# Substitutions in a minibinder against a lactoylglutathione lyase family enzyme

A phenylalanine on one of the target's strands marked the binding site, with a tryptophan, a threonine-rich strand and a proline-containing loop nearby. The target was a catechol 2,3-dioxygenase-like lactoylglutathione lyase family enzyme, and the binder was a helical minibinder of 83 residues. All structures and outcomes were computed, and none was confirmed by experiment.

Target sequence: MITGMTIATAWVLDQESAKRFYTEKLGFEVRTDTTVGDFRWLTVGAKNQPDLELTLMEPKPPSLDPESAEQVRALVAKGVLGAGVFSTDDCHATYRELSARGVTFLQEPTNRPYGIEALLRDDSGNWYSLNQPHEQLDTDAEWGECIET

Starting binder: SIDFFDFFQSNDFEDVLEAIDGMLAFLDSQPNRDNEEGRELYREIAQLLEDIKAEGEHSEEEEEEFLEEVEPLLRALIEALSR

Predicted structure:
Amino acid sequence: MITGMTIATAWVLDQESAKRFYTEKLGFEVRTDTTVGDFRWLTVGAKNQPDLELTLMEPKPPSLDPESAEQVRALVAKGVLGAGVFSTDDCHATYRELSARGVTFLQEPTNRPYGIEALLRDDSGNWYSLNQPHEQLDTDAEWGECIET
Amino acid sequence: SIDFFDFFQSNDFEDVLEAIDGMLAFLDSQPNRDNEEGRELYREIAQLLEDIKAEGEHSEEEEEEFLEEVEPLLRALIEALSR
């Protein structure tokens, strides 16, 4: 049986820029940041989630062949890739704090059936949902629409 | 970013082993899996990891010897997977 996810990948355009963004603006902690030759192994994680790391990885060899790397880099820069869903205890407060730090939001906090949801973009172009779950579904709330990029 | 030798000196040996495990898991899971040279290097590094973990307690000298053995293999693996 699957017991969990331990490492997930976020494709980023510049690892040093991403390190600063994820730690200084999103409040993640660095777990590992070491380099062997030209390969930088950089992982971050949320303070309250010690068993899951996000590797901030540049699309290039050895991670991907040159052709695939170019394709991934273009898609990330285009801003069409969703990289995951973050949770928060207070979406409005988190939105205000992150906006004040300069984080770009594609959607302000909006009431959805499953929670209060905002959409943010990282420094490379990836977007994330930021969700404050409802304890029970709000059947009067509207579902989300497609994201304009 | 810290060079791997400096990372080793700045962290507990167990955390270093965990970082190596993470790097290997990530690299093995990528589309480059069909590289025979890389697979052979992966097996060598994995064997070194298995051996050092099986020994239990380690002296600082044993940890340094492990690092001196594994670091060139990691560099070679990354180079092989980058071709």
């Amino acid at each position: 049986m699957i017991t969990g996810m331990t490492i997930a990948t976020a494709w980023v355009l510049d690892q040093e820029s991403a390190k600063r963004f994820y730690t200084e603006k999103l409040g993640f902690e660095v777990r590992t940041d070491t380099t062997v030759g030209d390969f930088r192994w950089l992982t971050v994680g949320a303070k309250n989630q010690p068993d899951l790391e996000l590797t901030l990885m540049e699309p290039k060899p050895p991670s991907l062949d040159p052709e695939s790397a170019e394709q991934v880099r273009a898609l990330v820069a285009k801003g069409v890739l969703g990289a995951g869903v973050f949770s928060t205890d207070d979406c409005h407060a988190t939105y205000r704090e992150l906006s004040a730090r300069g984080v770009t939001f594609l959607q302000e906090p909006t009431n959805r059936p499953y929670g209060i949801e905002a959409l943010l973009r990282d420094d490379s172009g990836n977007w994330y949902s930021l969700n404050q779950p409802h304890e029970q579904l709000d059947t009067d709330a509207e579902w989300g629409e497609c994201i304009e990029t | 970013s810290i060079d791997f030798f400096d990372f080793f000196q700045s962290n507990d040996f167990e955390d270093v082993l965990e970082a190596i495990d993470g790097m290997l898991a990530f690299l093995d899971s990528q589309p480059n899996r069909d590289n025979e040279e890389g697979r052979e290097l992966y097996r060598e590094i994995a064997q070194l990891l298995e051996d050092i973990k099986a020994e239990g307690e380690h002296s600082e000298e044993e940890e340094e010897e492990f690092l001196e053995e594994v670091e060139p293999l990691l560099r070679a693996l990354i180079e092989a997977l980058s071709r």

At the start, binder S1, I2 and F4 hydrogen-bonded to the target strand carrying T34 and T35, while binder M23, F26, L27 and I78 surrounded target F39. A script chose the binder substitutions and applied them to the template, meaning the best design so far.

## Trial 1: F to Y at position 26, Y to I at 42, I to V at 78

Y26, I42 and V78 versus the template: equivalent in predicted binding, so none was kept. Binder Y26 held the old ring's contacts and added a hydrogen bond to target S63, with no net benefit. Binder V78 still reached target V36, F39 and P62, and position 42 stayed off the interface.

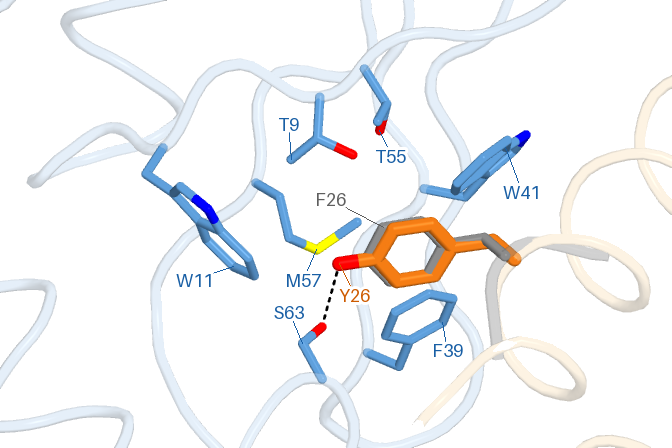
F to Y at position 26 near target F39, W41 and S63, with the old side chain gray, the new one orange and target residues blue. Each close-up shows one of several predicted models, with close polar atoms joined by dashes; a bond that most other predictions lack is treated as absent in the text.

## Trial 2: F to T at position 4, P to V at 31

With T4 and V31, binding was expected to decrease, and the template stood. Binder F4 had rested on target V36 and shared a backbone hydrogen bond with T35; threonine did neither. Binder S1 and I2 also lost hydrogen bonds. Since position 31 made no stable contact, the small, polar T4 probably loosened the N-terminus.

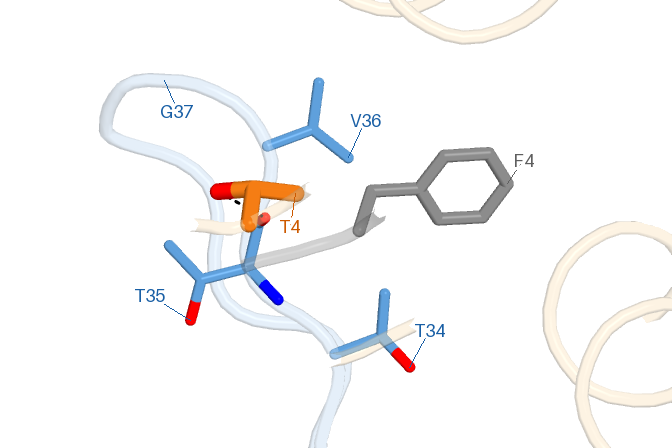
F to T at position 4 beside target T34, T35, V36 and G37.

## Trial 3: F to L at position 4, R to I at 75

Put simply, L4 and I75 made the modelled binder stick more tightly, and both entered the template. Binder L4 traded the old contacts for a backbone hydrogen bond to target T34, and binder D3 gained one too. Target V36, only grazed by binder R75, now met binder I75 and M23. Better hydrophobic cover of that valine may have helped, although neither substitution was tested alone.

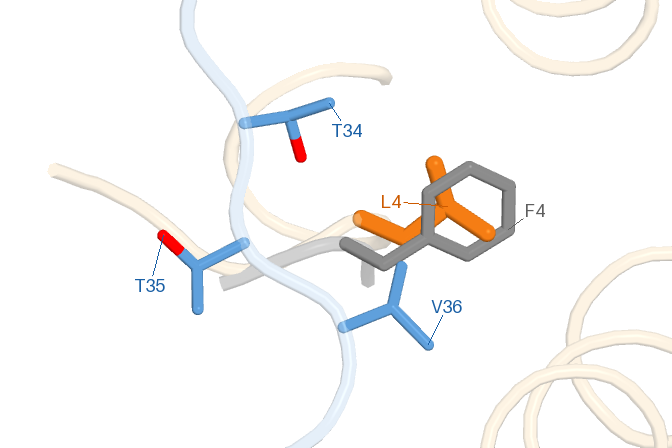
F to L at position 4 beside target T34, T35 and V36.

## Trial 4: S to K at position 1, L to V at 81

K1 and V81 versus the template: weaker in the prediction, and both were dropped. Binder S1 had hydrogen-bonded to target D33 and T35 and lain against R40. Lysine instead leaned on target T35 and bonded to the G37 backbone. Binder V81 sat more firmly against target P62 than leucine had, so the lost serine contacts seemed the likelier cost.

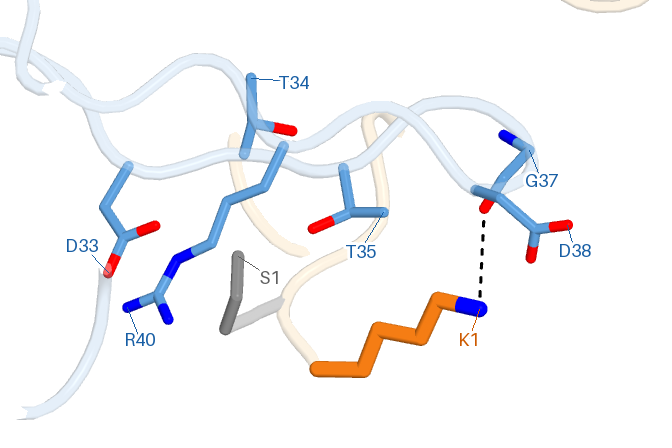
S to K at position 1 near target D33, T35, G37 and R40.

## Trial 5: I to P at position 2, F to Y at 7, I to V at 78

Once P2, Y7 and V78 were in place, binding was expected to increase, and this variant became the template. Binder P2 and Y7 kept their predecessors' contacts, and each also reached target D33. Proline may have stiffened the terminus in a shape suited to the strand. Binder V78 lost target V36 and binder L4 lost its bond to target T34; the net gain belonged to the three substitutions together.

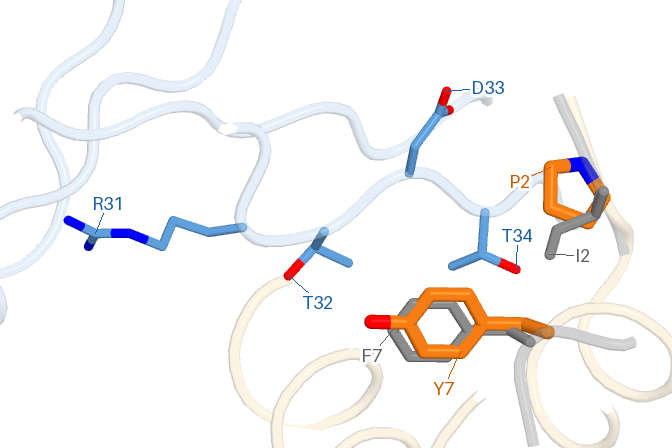
F to Y at position 7 and I to P at position 2 along target R31 through T34.

## Trial 6: D to P at position 3, E to R at 18

P3 and R18 left the binder predicted to stick just as before, and neither was adopted. Position 3 only brushed target T34 and T35 either way, and binder R18 scarcely reached target E53. Binder L4 gained backbone hydrogen bonds while P2 lost target D33, changes that may have cancelled.

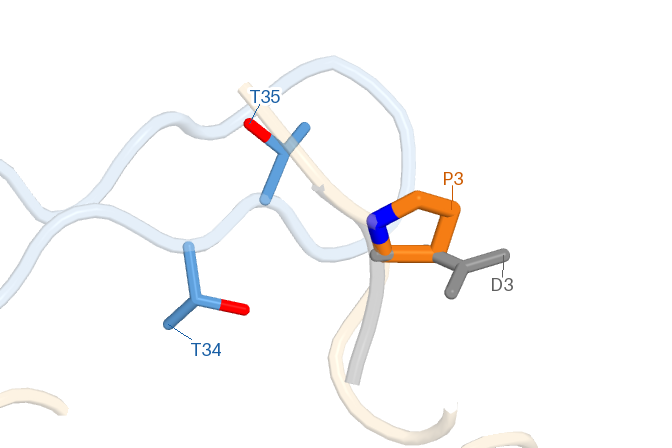
D to P at position 3 near target T34 and T35.

## Trial 7: F to A at position 8, F to Y at 26

A8 and Y26 versus the template: equivalent as computed, so the template stayed. Position 8 had no lasting contact before or after. Binder Y26 again hydrogen-bonded to target S63, perhaps only repaying the cost of taking its hydroxyl out of water.

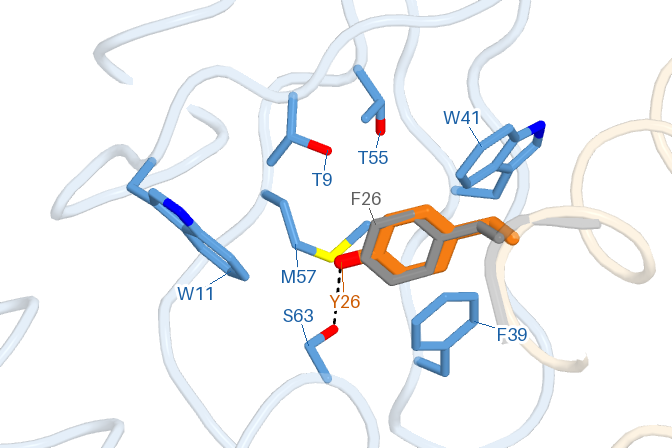
F to Y at position 26 among target F39, W41, M57 and S63.

## Trial 8: P to R at position 2, Y to T at 7, L to F at 74

With R2, T7 and F74, binding was expected to fall sharply, and the set was discarded. Binder Y7 had lain across target T32, D33 and T34, whereas threonine offered only a hydrogen bond to T34. Binder R2 kept just the backbone pairing with target T35, and binder S1 lost target D33. Position 74 still touched target V36, pointing to the reduced hold on the strand as the probable cause.

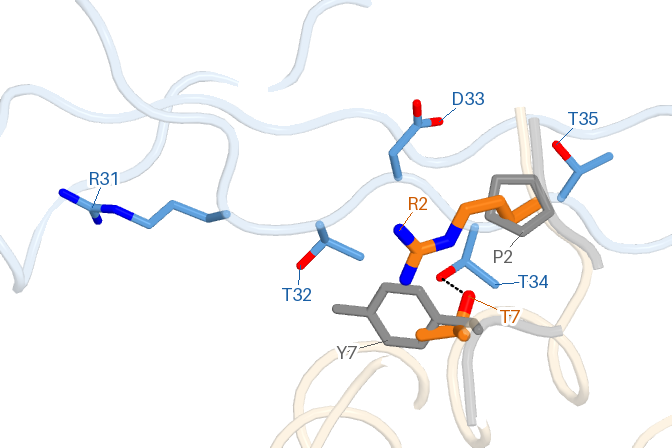
P to R at position 2 and Y to T at position 7 along target R31 through T35.

## Trial 9: S to N at position 1, M to R at 23, Q to M at 30

In short, N1, R23 and M30 made the modelled binder stick far less tightly, and they were rejected. The variant could not be placed reliably, so its contacts were unknown. Binder M23 had nestled against target V36, F39 and W41, where a charge would plausibly be costly, but the other substitutions could have contributed.

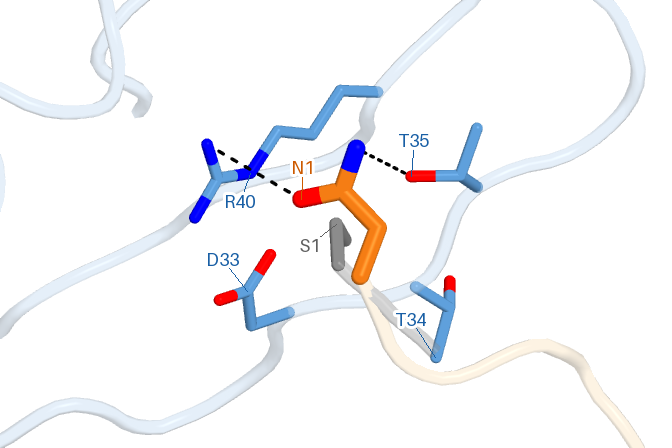
S to N at position 1 near target D33, T34, T35 and R40.

## Trial 10: G to W at position 22, Q to F at 30, E to W at 71

W22, F30 and W71 versus the template: far weaker in the prediction, and none was retained. Again, no trustworthy arrangement emerged. Binder G22 had skimmed target I7 and W41, binder Q30 had met target S63, and binder E71 had grazed target V36. Large rings may not have fitted those spaces.

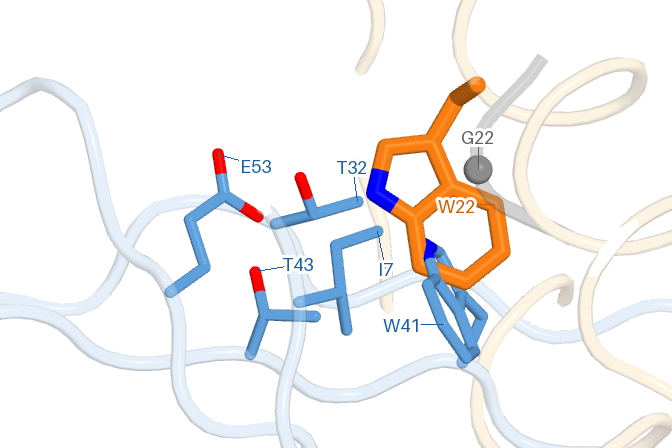
G to W at position 22, with the variant laid onto the template's pose, near target I7, T32 and W41.

## Trial 11: P to A at position 2, L to F at 4, F to L at 26

Once A2, F4 and L26 were introduced, binding was expected to decrease greatly, and the template held. Binder F26 had spanned target F39, W41, T55, M57 and S63; leucine reached only W41 and M57. Binder positions 1, 2 and 7 all lost target D33, although binder F4 paired with the target T35 backbone. Either set of losses could have mattered.

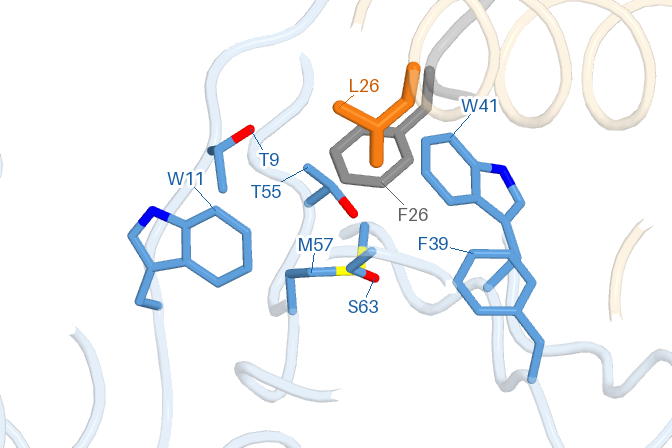
F to L at position 26 among target F39, W41, T55, M57 and S63.

## Trial 12: L to W at position 4, F to L at 26, L to V at 81

Put simply, W4, L26 and V81 were predicted to make the binder stick much less tightly, and they were set aside. Binder W4 and V81 kept their partners, but L26 again missed target T55 and S63, and binder S1 and P2 lost hydrogen bonds. The repeat suggested that position 26 needed an aromatic ring, without isolating it.

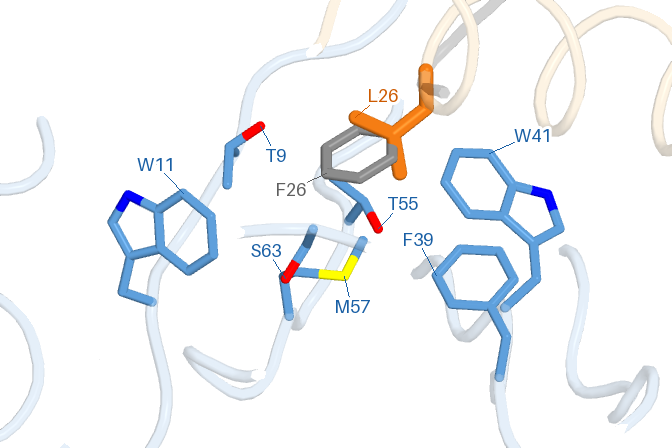
F to L at position 26 facing target F39, W41, T55 and S63.

## Trial 13: P to E at position 2, D to Y at 21, V to F at 78

E2, Y21 and F78 versus the template: weaker as modelled, so they were dropped. Binder E2 lost proline's contact with target D33, and position 21 remained uninvolved. Binder F78 added target V36, while binder F26 left target F39 for T9 and W11, possibly displaced by the extra bulk.

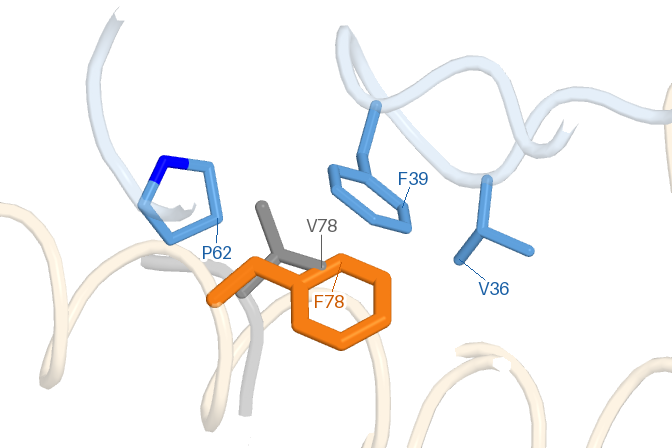
V to F at position 78 near target V36, F39 and P62.

## Trial 14: P to H at position 2, L to K at 4, A to F at 19

With H2, K4 and F19, binding was expected to drop steeply, leaving the template unchanged. Binder F19 settled onto target T32, T34 and W41, which alanine had hardly reached, and binder F8 gained target T34. However, binder positions 1, 2 and 4 lost their hold on the target, which apparently outweighed those gains.

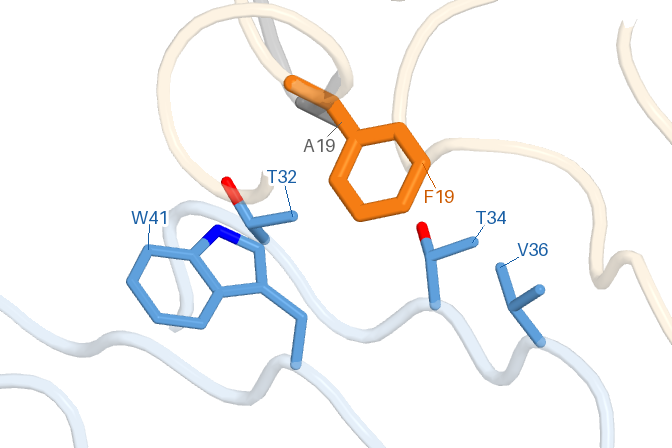
A to F at position 19 near target T32, T34, V36 and W41.

## Trial 15: Q to R at position 9, F to Y at 26

R9 and Y26 left the modelled binder sticking about as tightly as before, and were not carried forward. Position 9 stayed clear of the target. Binder Y26 once more preserved the ring's contacts and bonded to target S63 without evident reward.

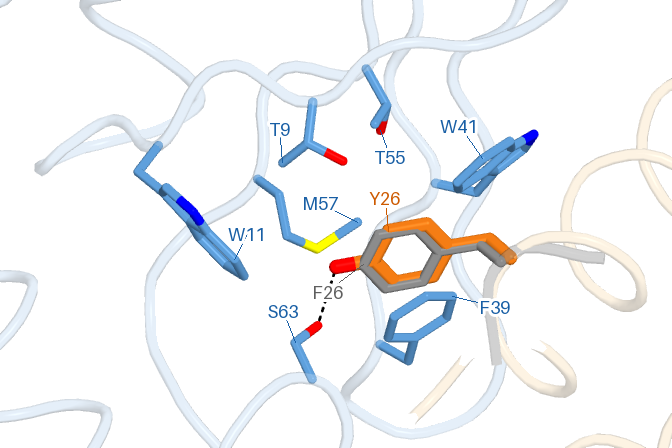
F to Y at position 26 beside target W41, M57 and S63.

## Trial 16: E to R at position 18, E to R at 65

With R18 and R65, binding was expected to stay level, and the template was retained. Neither glutamate had engaged the target. Binder R18 only brushed target E53 and binder R65 found no partner, so both charge reversals were probably too peripheral to matter.

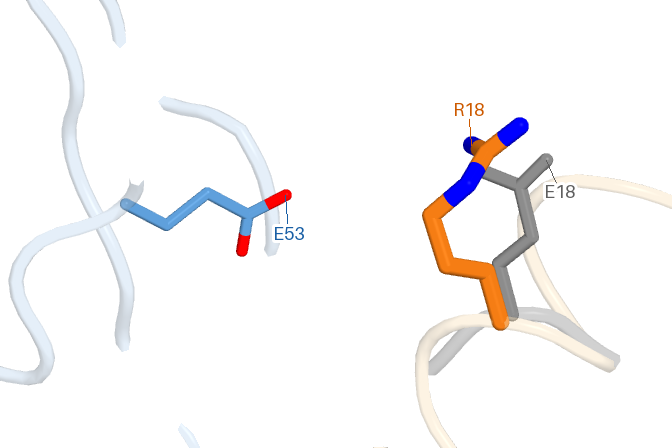
E to R at position 18 near target E53.

## The final design and what the target favored

The best design came from trial 5 and was predicted to bind better than the start, with a confidently modelled interface. It carried I to P at position 2, F to L at 4, F to Y at 7, R to I at 75 and I to V at 78.

Final binder: SPDLFDYFQSNDFEDVLEAIDGMLAFLDSQPNRDNEEGRELYREIAQLLEDIKAEGEHSEEEEEEFLEEVEPLLIALVEALSR

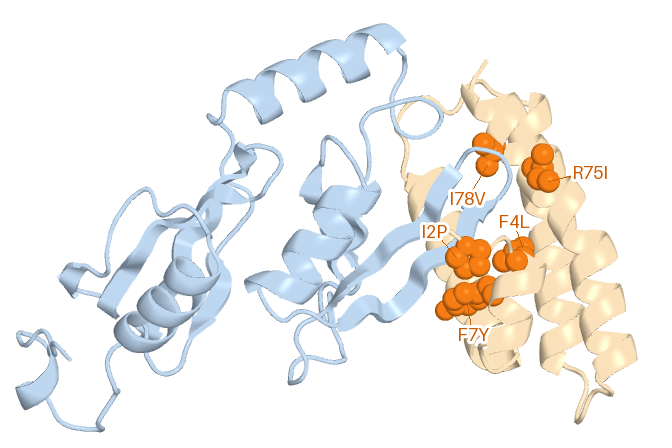
The final complex, with the target pale blue, the binder pale orange and side chains that differ from the start as orange spheres.

The predictions favored a binder that held two neighboring surfaces, although substitutions came in groups and each position's preference remained an inference. Along target T32 through V36, they favored a small hydrogen-bonding serine at binder position 1, proline with backbone pairing at 2, leucine at 4 and an aromatic tyrosine at 7. Around target V36, F39, W41 and P62, they favored hydrophobic cover from binder M23, L27, L74, I75, V78 and L81, with either phenylalanine or tyrosine at 26.

The predictions disfavored variants with polar or charged residues at binder position 4, a replaced serine or proline at 1 or 2, a lost ring at 7 or 26, a charge at 23, or bulky rings at 78 or at 22, 30 and 71 together. Peripheral charge changes and an extra hydrogen bond to target S63 brought no predicted gain.